# Minibinder design against an ArsR family transcriptional regulator

The target is an ArsR family transcriptional regulator from a Gammaproteobacteria bacterium.

Target sequence: MDKINLKLLKLVQKDNRLTAEQLGEIIGLSPSACQKRLTRMRSEGIIEADVSVISPKALGLTLTMIVNVTLKREQPQIIDQFKQSMRESDEVMQCFCVTGNTDFVVIVNALDMEHFDKFAQTFLYGNPHIRHFETSIVIDRVKTGFNINIDIDIDIEDN

Starting minibinder: SERRRQFLEALRLFLEAMNKLSREYMNRRNRGGGDDEEFREEFRKFRRLFRRFEKEFRDDGFDFEEFLRLLRR

A model of the two together, with the target as the first chain:
């Protein structure tokens, strides 16, 4: 990863609405050179997505739940089936397969407890391969961004 | 504030009770227990209690001691 691409990543992570012209002025490249680099990084998966972050509260999704799920461990394909069910659920914002005393951490947004209960009936209680699950509510979204620290001061010798 | 503090405490207690009920239900199911109307009724009672609690809190009519009494049955 060269320094120019690292600078581009730092800029677009902070403000994805910067134009190729604006990026070129900051980086010292033509707009077309900036765009070509960004297109390549998208095609290579270095930039995974370009999306807007929407407030759940603005859409009436007033509850954010963290669900810790423990599966029965006798059937290995059960893990893949659970992963797929989480991908298909509209209520699931994020799902992580984790180590420790639980198998998955699932982040769910819901309108209210009735909405969450319907989700749980379908995707949790309705899954016979779940041993148990525990639900916590998010009281405060202290830090929820996608920012990654990009240290462009790492000296890459080109001597 | 005292209002927000009471809400957060009530929510914490509710989720502790719900997690306990959920674990008991799932343990029974995992041991081959059949459909249990009593457990489904308990879940419906908890849903109704929480909806009432949320409404009363929004309407500034929440009674924390009454909530605790209802939660413990």
């Amino acid at each position: 990863m060269d320094k120019i691409n690292l600078k581009l990543l730092k800029l677009v992570q902070k403000d994805n609405r910067l134009t190729a012209e604006q990026l070129g002025e900051i980086i010292g490249l033509s707009p077309s050179a900036c765009q070509k680099r960004l297109t390549r990084m998208r095609s290579e998966g270095i930039i995974e997505a370009d999306v807007s972050v929407i407030s759940p509260k603005a859409l009436g999704l007033t509850l954010t739940m963290i669900v810790n799920v423990t599966l029965k461990r006798e059937q290995p394909q059960i893990i893949d089936q659970f992963k797929q069910s989480m991908r298909e659920s509209d209520e699931v914002m994020q799902c992580f397969c984790v180590t420790g005393n639980t198998d998955f951490v699932v982040i769910v947004n819901a309108l209210d407890m009735e909405h969450f209960d319907k989700f749980a009936q379908t995707f949790l209680y309705g899954n016979p391969h779940i041993r148990h699950f525990e639900t916590s509510i998010v009281i405060d979204r202290v830090k929820t961004g996608f920012n990654i620290n990009i240290d462009i001061d790492i000296d890459i010798e080109d001597n | 504030s005292e209002r927000r503090r009471q809400f957060l405490e009530a929510l914490r207690l509710f989720l502790e009770a719900m997690n306990k009920l959920s674990r008991e239900y799932m343990n029974r199911r995992n041991r081959g227990g059949g459909d249990d109307e009593e457990f489904r009724e308990e879940f419906r009672k908890f849903r109704r209690l929480f909806r009432r609690f949320e409404k009363e809190f929004r309407d500034d009519g929440f009674d924390f001691e009454e909530f605790l009494r209802l939660l413990r049955r």

All structures and outcomes here come from computation, and none has been measured in an experiment.

## Trial 1: R51->D/R72->N

R51->D/R72->N comes out ahead of the starting design in the prediction. In the binder's second helix, R51 grazes target E114, and D51 instead brushes target D112 and M113. Position 72, in the third helix, makes no lasting contact either way. Nearby, binder R47 gains packing on target M113, and F39 replaces F43 against target Y125. These shifts do not clearly explain the gain, but both mutations enter the working design.

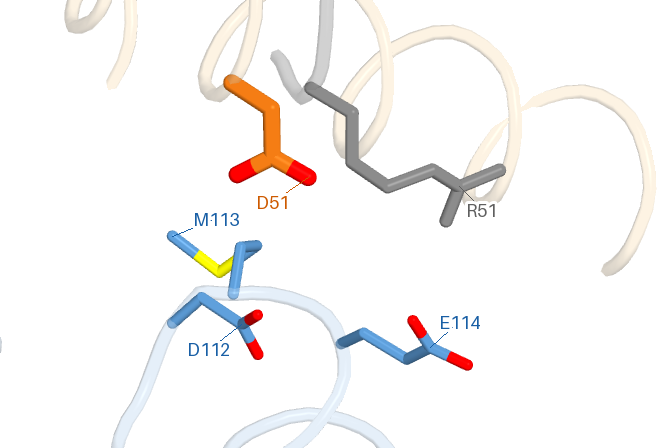
R51->D beside target D112, M113 and E114, with the old side chain in gray, the new one in orange and target residues in blue. Only one of the repeated predictions is pictured each time, with dashes for its possible hydrogen bonds; the text counts only contacts that most of the models share.

## Trial 2: F14->D/L15->A

With F14->D/L15->A, the binder is predicted to bind far more weakly than the working design. In the first helix, F14 rests on target M113 and L15 on target S136 and I137. The variant cannot be placed reliably, but putting a charge against a largely hydrophobic patch while shortening the neighboring side chain plausibly spoils the packing. Neither mutation is kept.

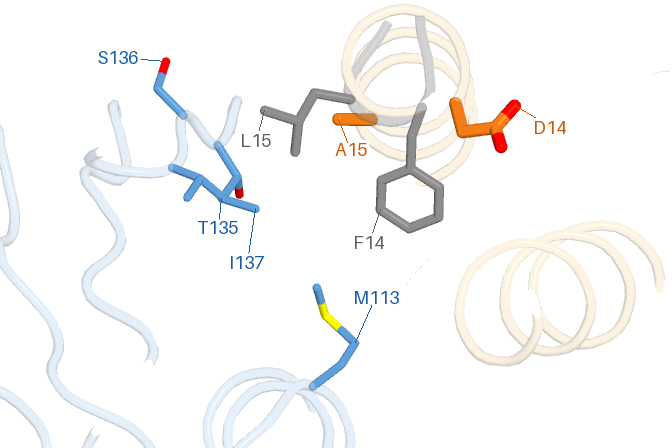
F14->D/L15->A laid onto the earlier design's pose, with target M113, T135, S136 and I137.

## Trial 3: R23->H

R23->H falls behind in the prediction. From the first helix, R23 packs against and hydrogen-bonds to target H132, and forms a salt bridge with target E134. The variant's binding mode is uncertain, though a shorter, mostly neutral histidine probably cannot replace arginine's reach and charge. R23 stays.

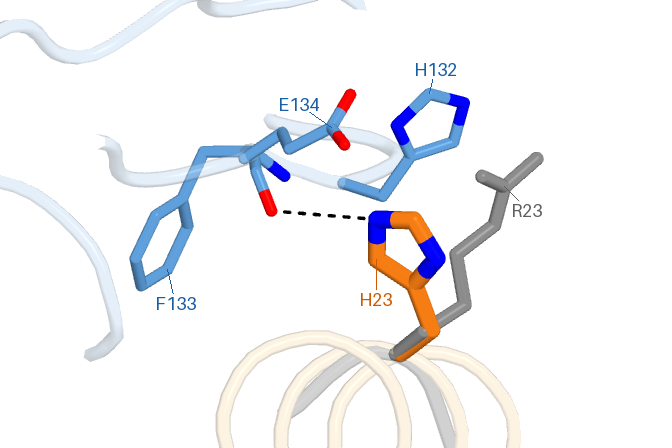
R23->H near target H132, F133 and E134.

## Trial 4: M18->N/R29->I

The first-helix pair M18->N/R29->I is predicted to bind worse. Binder M18 lies against target T135, while R29 only skims target Y125 in the working design. No dependable pose emerges for the variant. The cost could lie in the lost methionine packing or in trading a long polar side chain for a branched hydrophobic one, and both mutations are dropped.

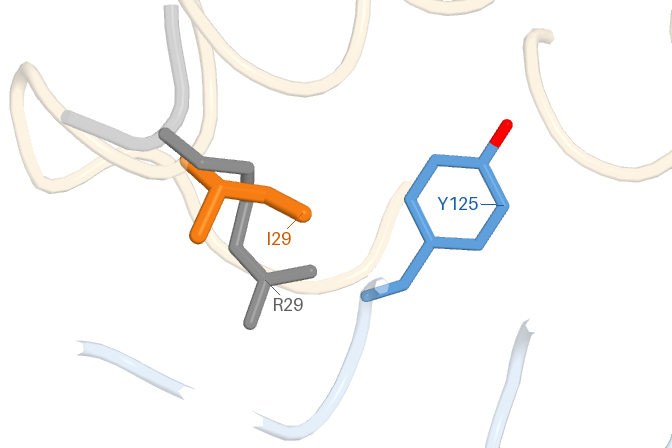
R29->I beside target Y125.

## Trial 5: F14->Q/F50->L

F14->Q/F50->L comes out far behind in the prediction. Binder F14 and F50 converge on target M113 from the first and second helices, and F50 also covers target I137. The variant has no trustworthy placement. Removing both rings probably leaves this hydrophobic patch poorly covered, although their separate contributions are unknown. Both phenylalanines remain.

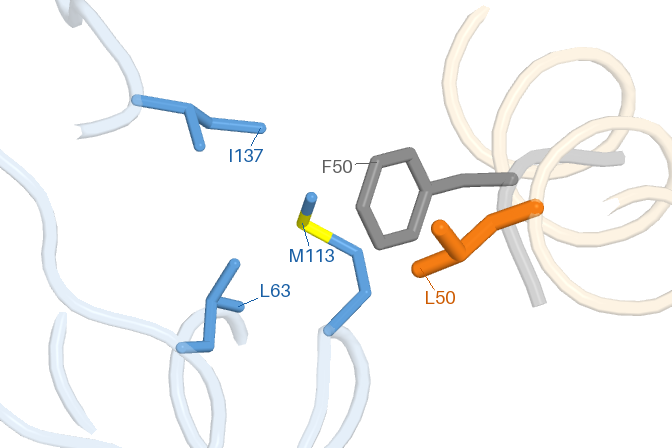
F50->L laid onto the earlier design's pose, with target L63, M113 and I137.

## Trial 6: F50->M/E54->K

F50->M/E54->K, in the second helix, is predicted to bind more weakly. M50 still meets target M113 but loses the ring's contact with I137, and binder F39 comes off target Y125. K54 hydrogen-bonds to target T62, which E54 only grazed. The new bond seems not to make up for the lost packing, and the pair is discarded.

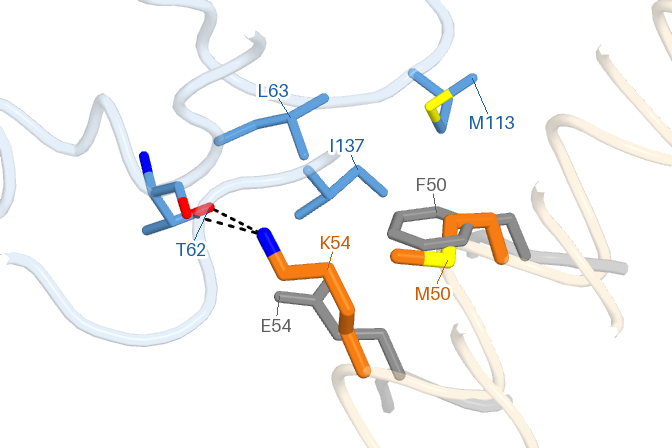
F50->M/E54->K with target T62, L63, M113 and I137.

## Trial 7: N30->E

N30->E is predicted to bind much worse. At the end of the first helix, N30 packs on target K72 and hydrogen-bonds to both K72 and the backbone of target R131. Glutamate might seem to suit these basic neighbors, but it is longer and cannot donate a hydrogen bond. That may matter in this arrangement, though the variant's pose is too uncertain to tell. N30 is retained.

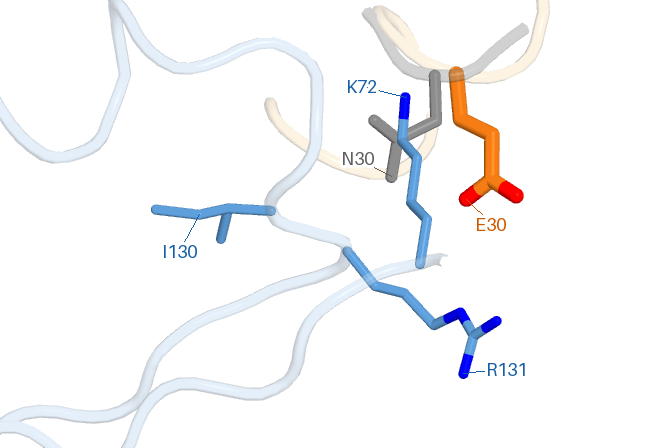
N30->E near target K72, I130 and R131.

## Trial 8: S22->A/D51->M

With S22->A/D51->M, the design drops far behind in the prediction and has no reliable pose. Binder S22, in the first helix, packs against and hydrogen-bonds to target Y125, and alanine's side chain cannot make that bond. Methionine also replaces a short polar residue at the edge of target D112 and M113. Either change could be responsible, and neither is adopted.

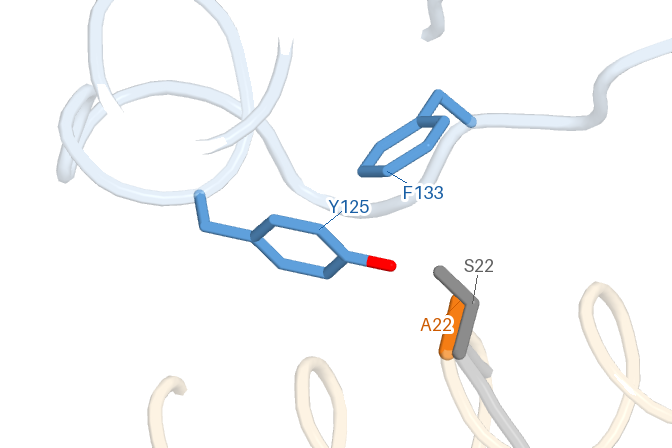
S22->A beside target Y125 and F133.

## Trial 9: N30->A/G34->A

N30->A/G34->A is predicted to bind far more weakly. Alanine lacks the amide with which N30 bonds to target K72 and the R131 backbone. G34 has no persistent target contact, but it sits in the loop after the first helix, where glycine may ease the turn. With the variant's placement unresolved, both explanations are tentative. The working design is unchanged.

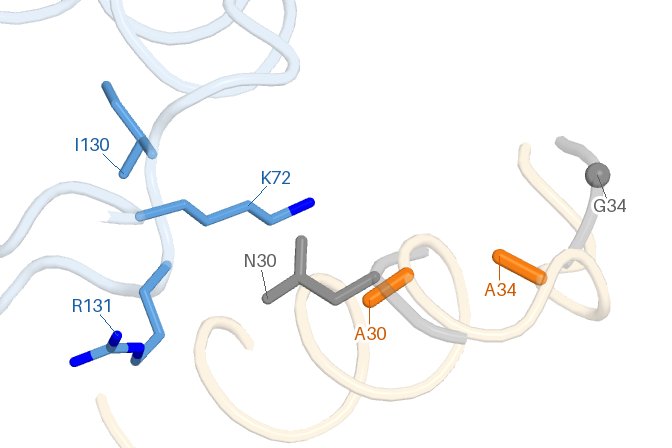
N30->A/G34->A, with target K72, I130 and R131.

## Trial 10: S22->D/M26->F

S22->D/M26->F is predicted to bind more tightly. D22 keeps the hydrogen bond and packing with target Y125 and also reaches F133. One helical turn along, M26 touched target Y125 and I130, whereas F26 extends over R131, H132 and F133 as well. Binder R47 gains a hydrogen bond to Y125, while N30 stops packing on target K72.

A broad ring lying along the target's strand is a plausible source of the gain, although the two mutations are not tested separately. Both join the working design.

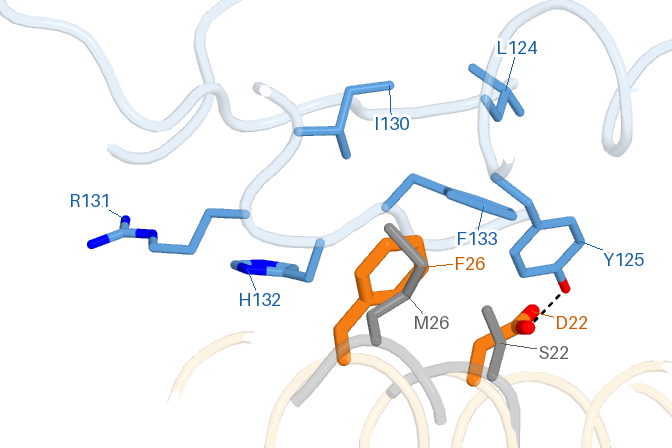
S22->D/M26->F with target Y125, I130, R131, H132 and F133.

## Trial 11: R29->Y/D51->E

The prediction puts R29->Y/D51->E far behind. In the current working design, binder R29 hydrogen-bonds to the backbone of target Y125, N127 and I130, despite lying near the like charge of K72. Binder D51 bonds to the backbone of target M113 and E114, despite the acidic side chains of D112 and E114.

The variant cannot be positioned with confidence. Tyrosine is unlikely to reproduce arginine's several bonds, and glutamate may be too long for the geometry at 51. Both mutations are set aside.

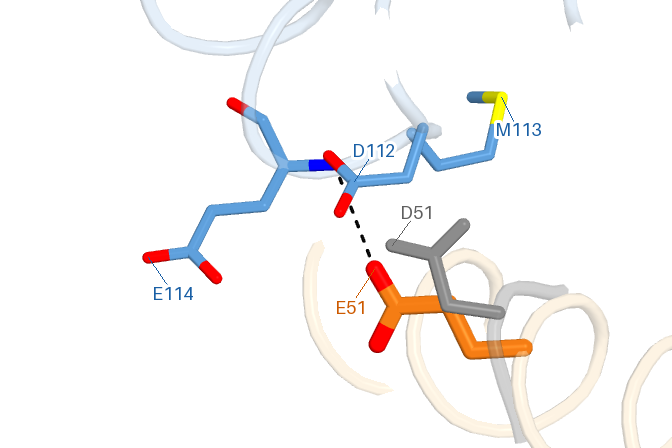
D51->E beside target D112, M113 and E114.

## Trial 12: F43->M/F50->Y

F43->M/F50->Y, in the second helix, is predicted to bind better. Y50 covers target L63, M113 and I137 just as F50 did, consistent with an aromatic ring suiting this patch. M43 only brushes target D117 and Y125, where F43 packed on Y125. Elsewhere, binder N19 gains a hydrogen bond to target T135, and R40 one to the backbone of target Q121. The gain may come from this resettling, since the mutated residues add little contact themselves. Both are carried forward.

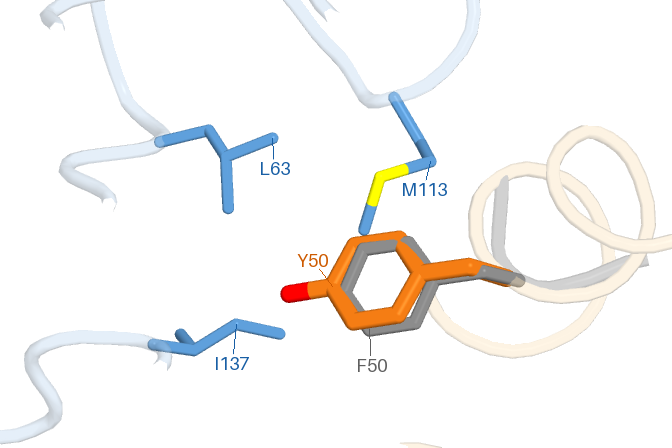
F50->Y against target L63, M113 and I137.

## Trial 13: F26->E/R44->K

F26->E/R44->K is predicted to bind much more weakly, and no convincing pose is found. Glutamate replaces the ring that spans target Y125 and I130 through F133. In the second helix, lysine preserves the charge of R44, which lies against target D117. Losing the ring is the likelier cause, though that is an inference. The pair is not kept.

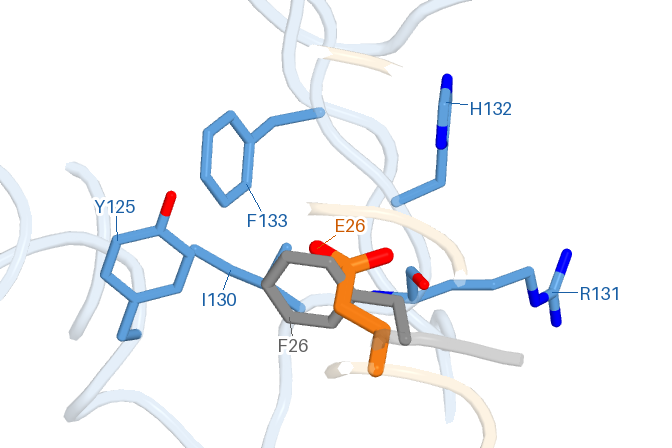
F26->E with target Y125, I130, R131, H132 and F133.

## Trial 14: R47->V

R47->V comes out ahead in the prediction. From the second helix, R47 packed on target M113, F116 and D117, with a salt bridge to D117 and a hydrogen bond to Y125. Valine gives up the polar bonds and sits against M113, E114 and D117. Binder R40 takes over the salt bridge to D117 while losing its hydrogen bonds to Q121, and F39 returns to target Y125.

A compact side chain apparently lets the helix settle while another arginine supplies the charge. V47 becomes part of the working design.

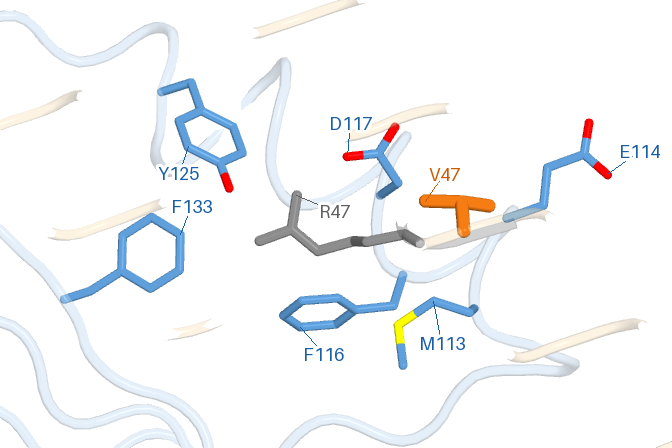
R47->V with target M113, E114, F116, D117 and Y125.

## Trial 15: F53->T/E66->D

F53->T/E66->D comes out about level in the prediction. Position 53 in the second helix and position 66 in the third make no sustained target contact before or after, which fits the outcome. The working design stays as it is.

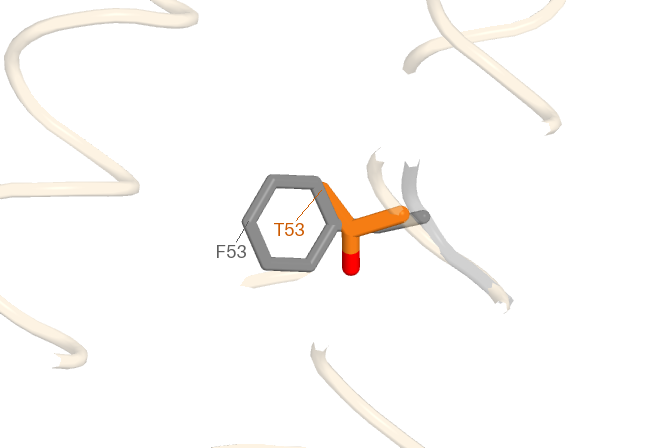
F53->T, with no target residue close enough to be drawn.

## Trial 16: N30->E/D36->E

N30->E/D36->E is predicted to bind about as well as the working design. N30 now bonds only to the backbone of target R131, and E30 merely grazes that residue. Position 36, in the second helix, stays clear of the target with either acid. The contrast with trial 7 suggests that N30 matters less in this design, though the pair is not adopted.

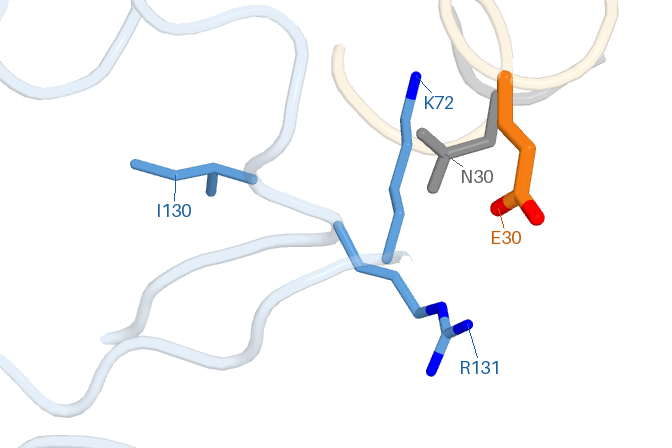
N30->E in the N30->E/D36->E variant, near target K72, I130 and R131.

## Trial 17: F26->T/D51->H

With F26->T/D51->H, the binder is predicted to bind far worse. Threonine is too small to span target Y125 and I130 through F133 as F26 does. Histidine replaces the carboxylate that bonds to the backbone of target M113 and E114. The variant's pose is unreliable, and either loss could account for the drop. F26 and D51 stay.

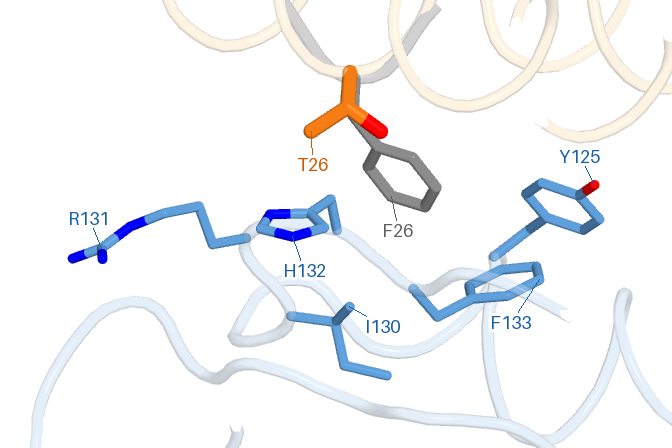
F26->T laid onto the earlier design's pose, with target Y125, I130, R131, H132 and F133.

## Trial 18: F39->M/V47->L

F39->M/V47->L, in the second helix, comes out behind in the prediction. M39 loses the contact F39 made with target Y125. L47 keeps target M113 and D117 but not E114. Binder M43 now packs on Y125 and M18 on target T135, while D22 stops packing on Y125 and R40 on target Q121. The lost ring or the longer residue at 47 may loosen the fit, and neither mutation is retained.

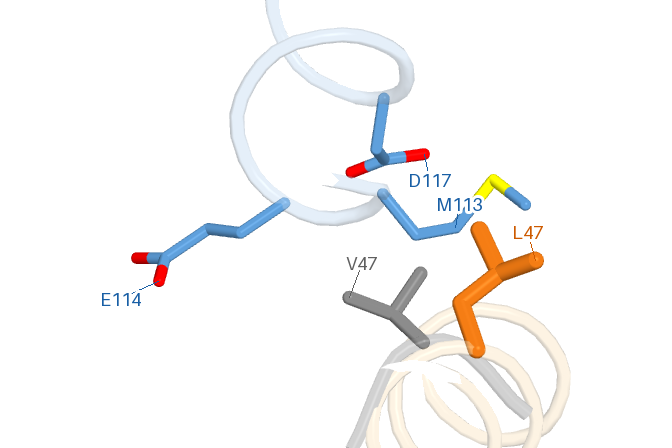
V47->L with target M113, E114 and D117.

## Trial 19: N30->E

N30->E alone leaves predicted binding essentially unchanged. The hydrogen bond to the backbone of target R131 gives way to glancing contacts with target K72 and R131. The same mutation carried a large predicted cost in trial 7, so its effect depends on the surrounding design. Perhaps the interface now leans less on N30, which has already lost its K72 contacts. The working design keeps asparagine.

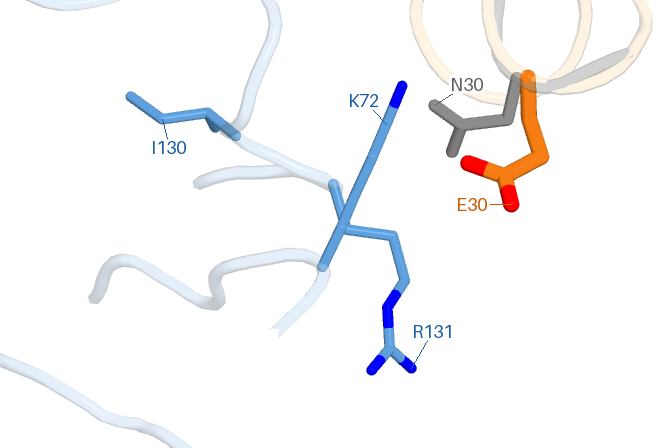
N30->E near target K72, I130 and R131.

## The final design

The best design overall comes from trial 14 and carries S22->D/M26->F/F43->M/R47->V/F50->Y/R51->D/R72->N. It is predicted to bind far better than the starting design, and its interface is modelled with confidence.

Final sequence: SERRRQFLEALRLFLEAMNKLDREYFNRRNRGGGDDEEFREEMRKFVRLYDRFEKEFRDDGFDFEEFLRLLNR

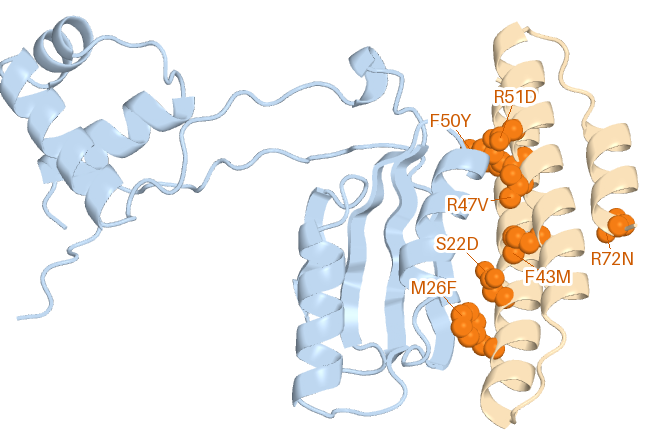
The final complex, with the target in pale blue, the binder in pale orange and the side chains that differ from the start as orange spheres.

## What this target wants from a binder

The predictions favor hydrophobic cover for target L63, M113 and I137, supplied by binder F14, L15 and an aromatic residue at 50. Compact valine suits neighboring position 47 better than arginine, with binder R40 pairing with target D117. Around target Y125 and I130 through F133, they favor a broad ring at binder 26, supported by Y25 and F39, and a small hydrogen-bonding residue at 22.

Among the polar contacts, the predictions favor arginine at binder 23 for target H132 and E134. They also favor keeping R29 and D51, which bond to the target backbone despite nearby like charges, and the final model has binder N19 bonded to target T135. Position 30 tolerates glutamate in the final design but not in an earlier one, while the changes tried at 36, 53 and 66 make little difference.

The changes to avoid are polar replacements at 14 or 26, loss of the ring at 50, and substitutions that remove the backbone bonds of R29 or D51. Most of that evidence comes from paired mutations, so the share of each position remains an inference.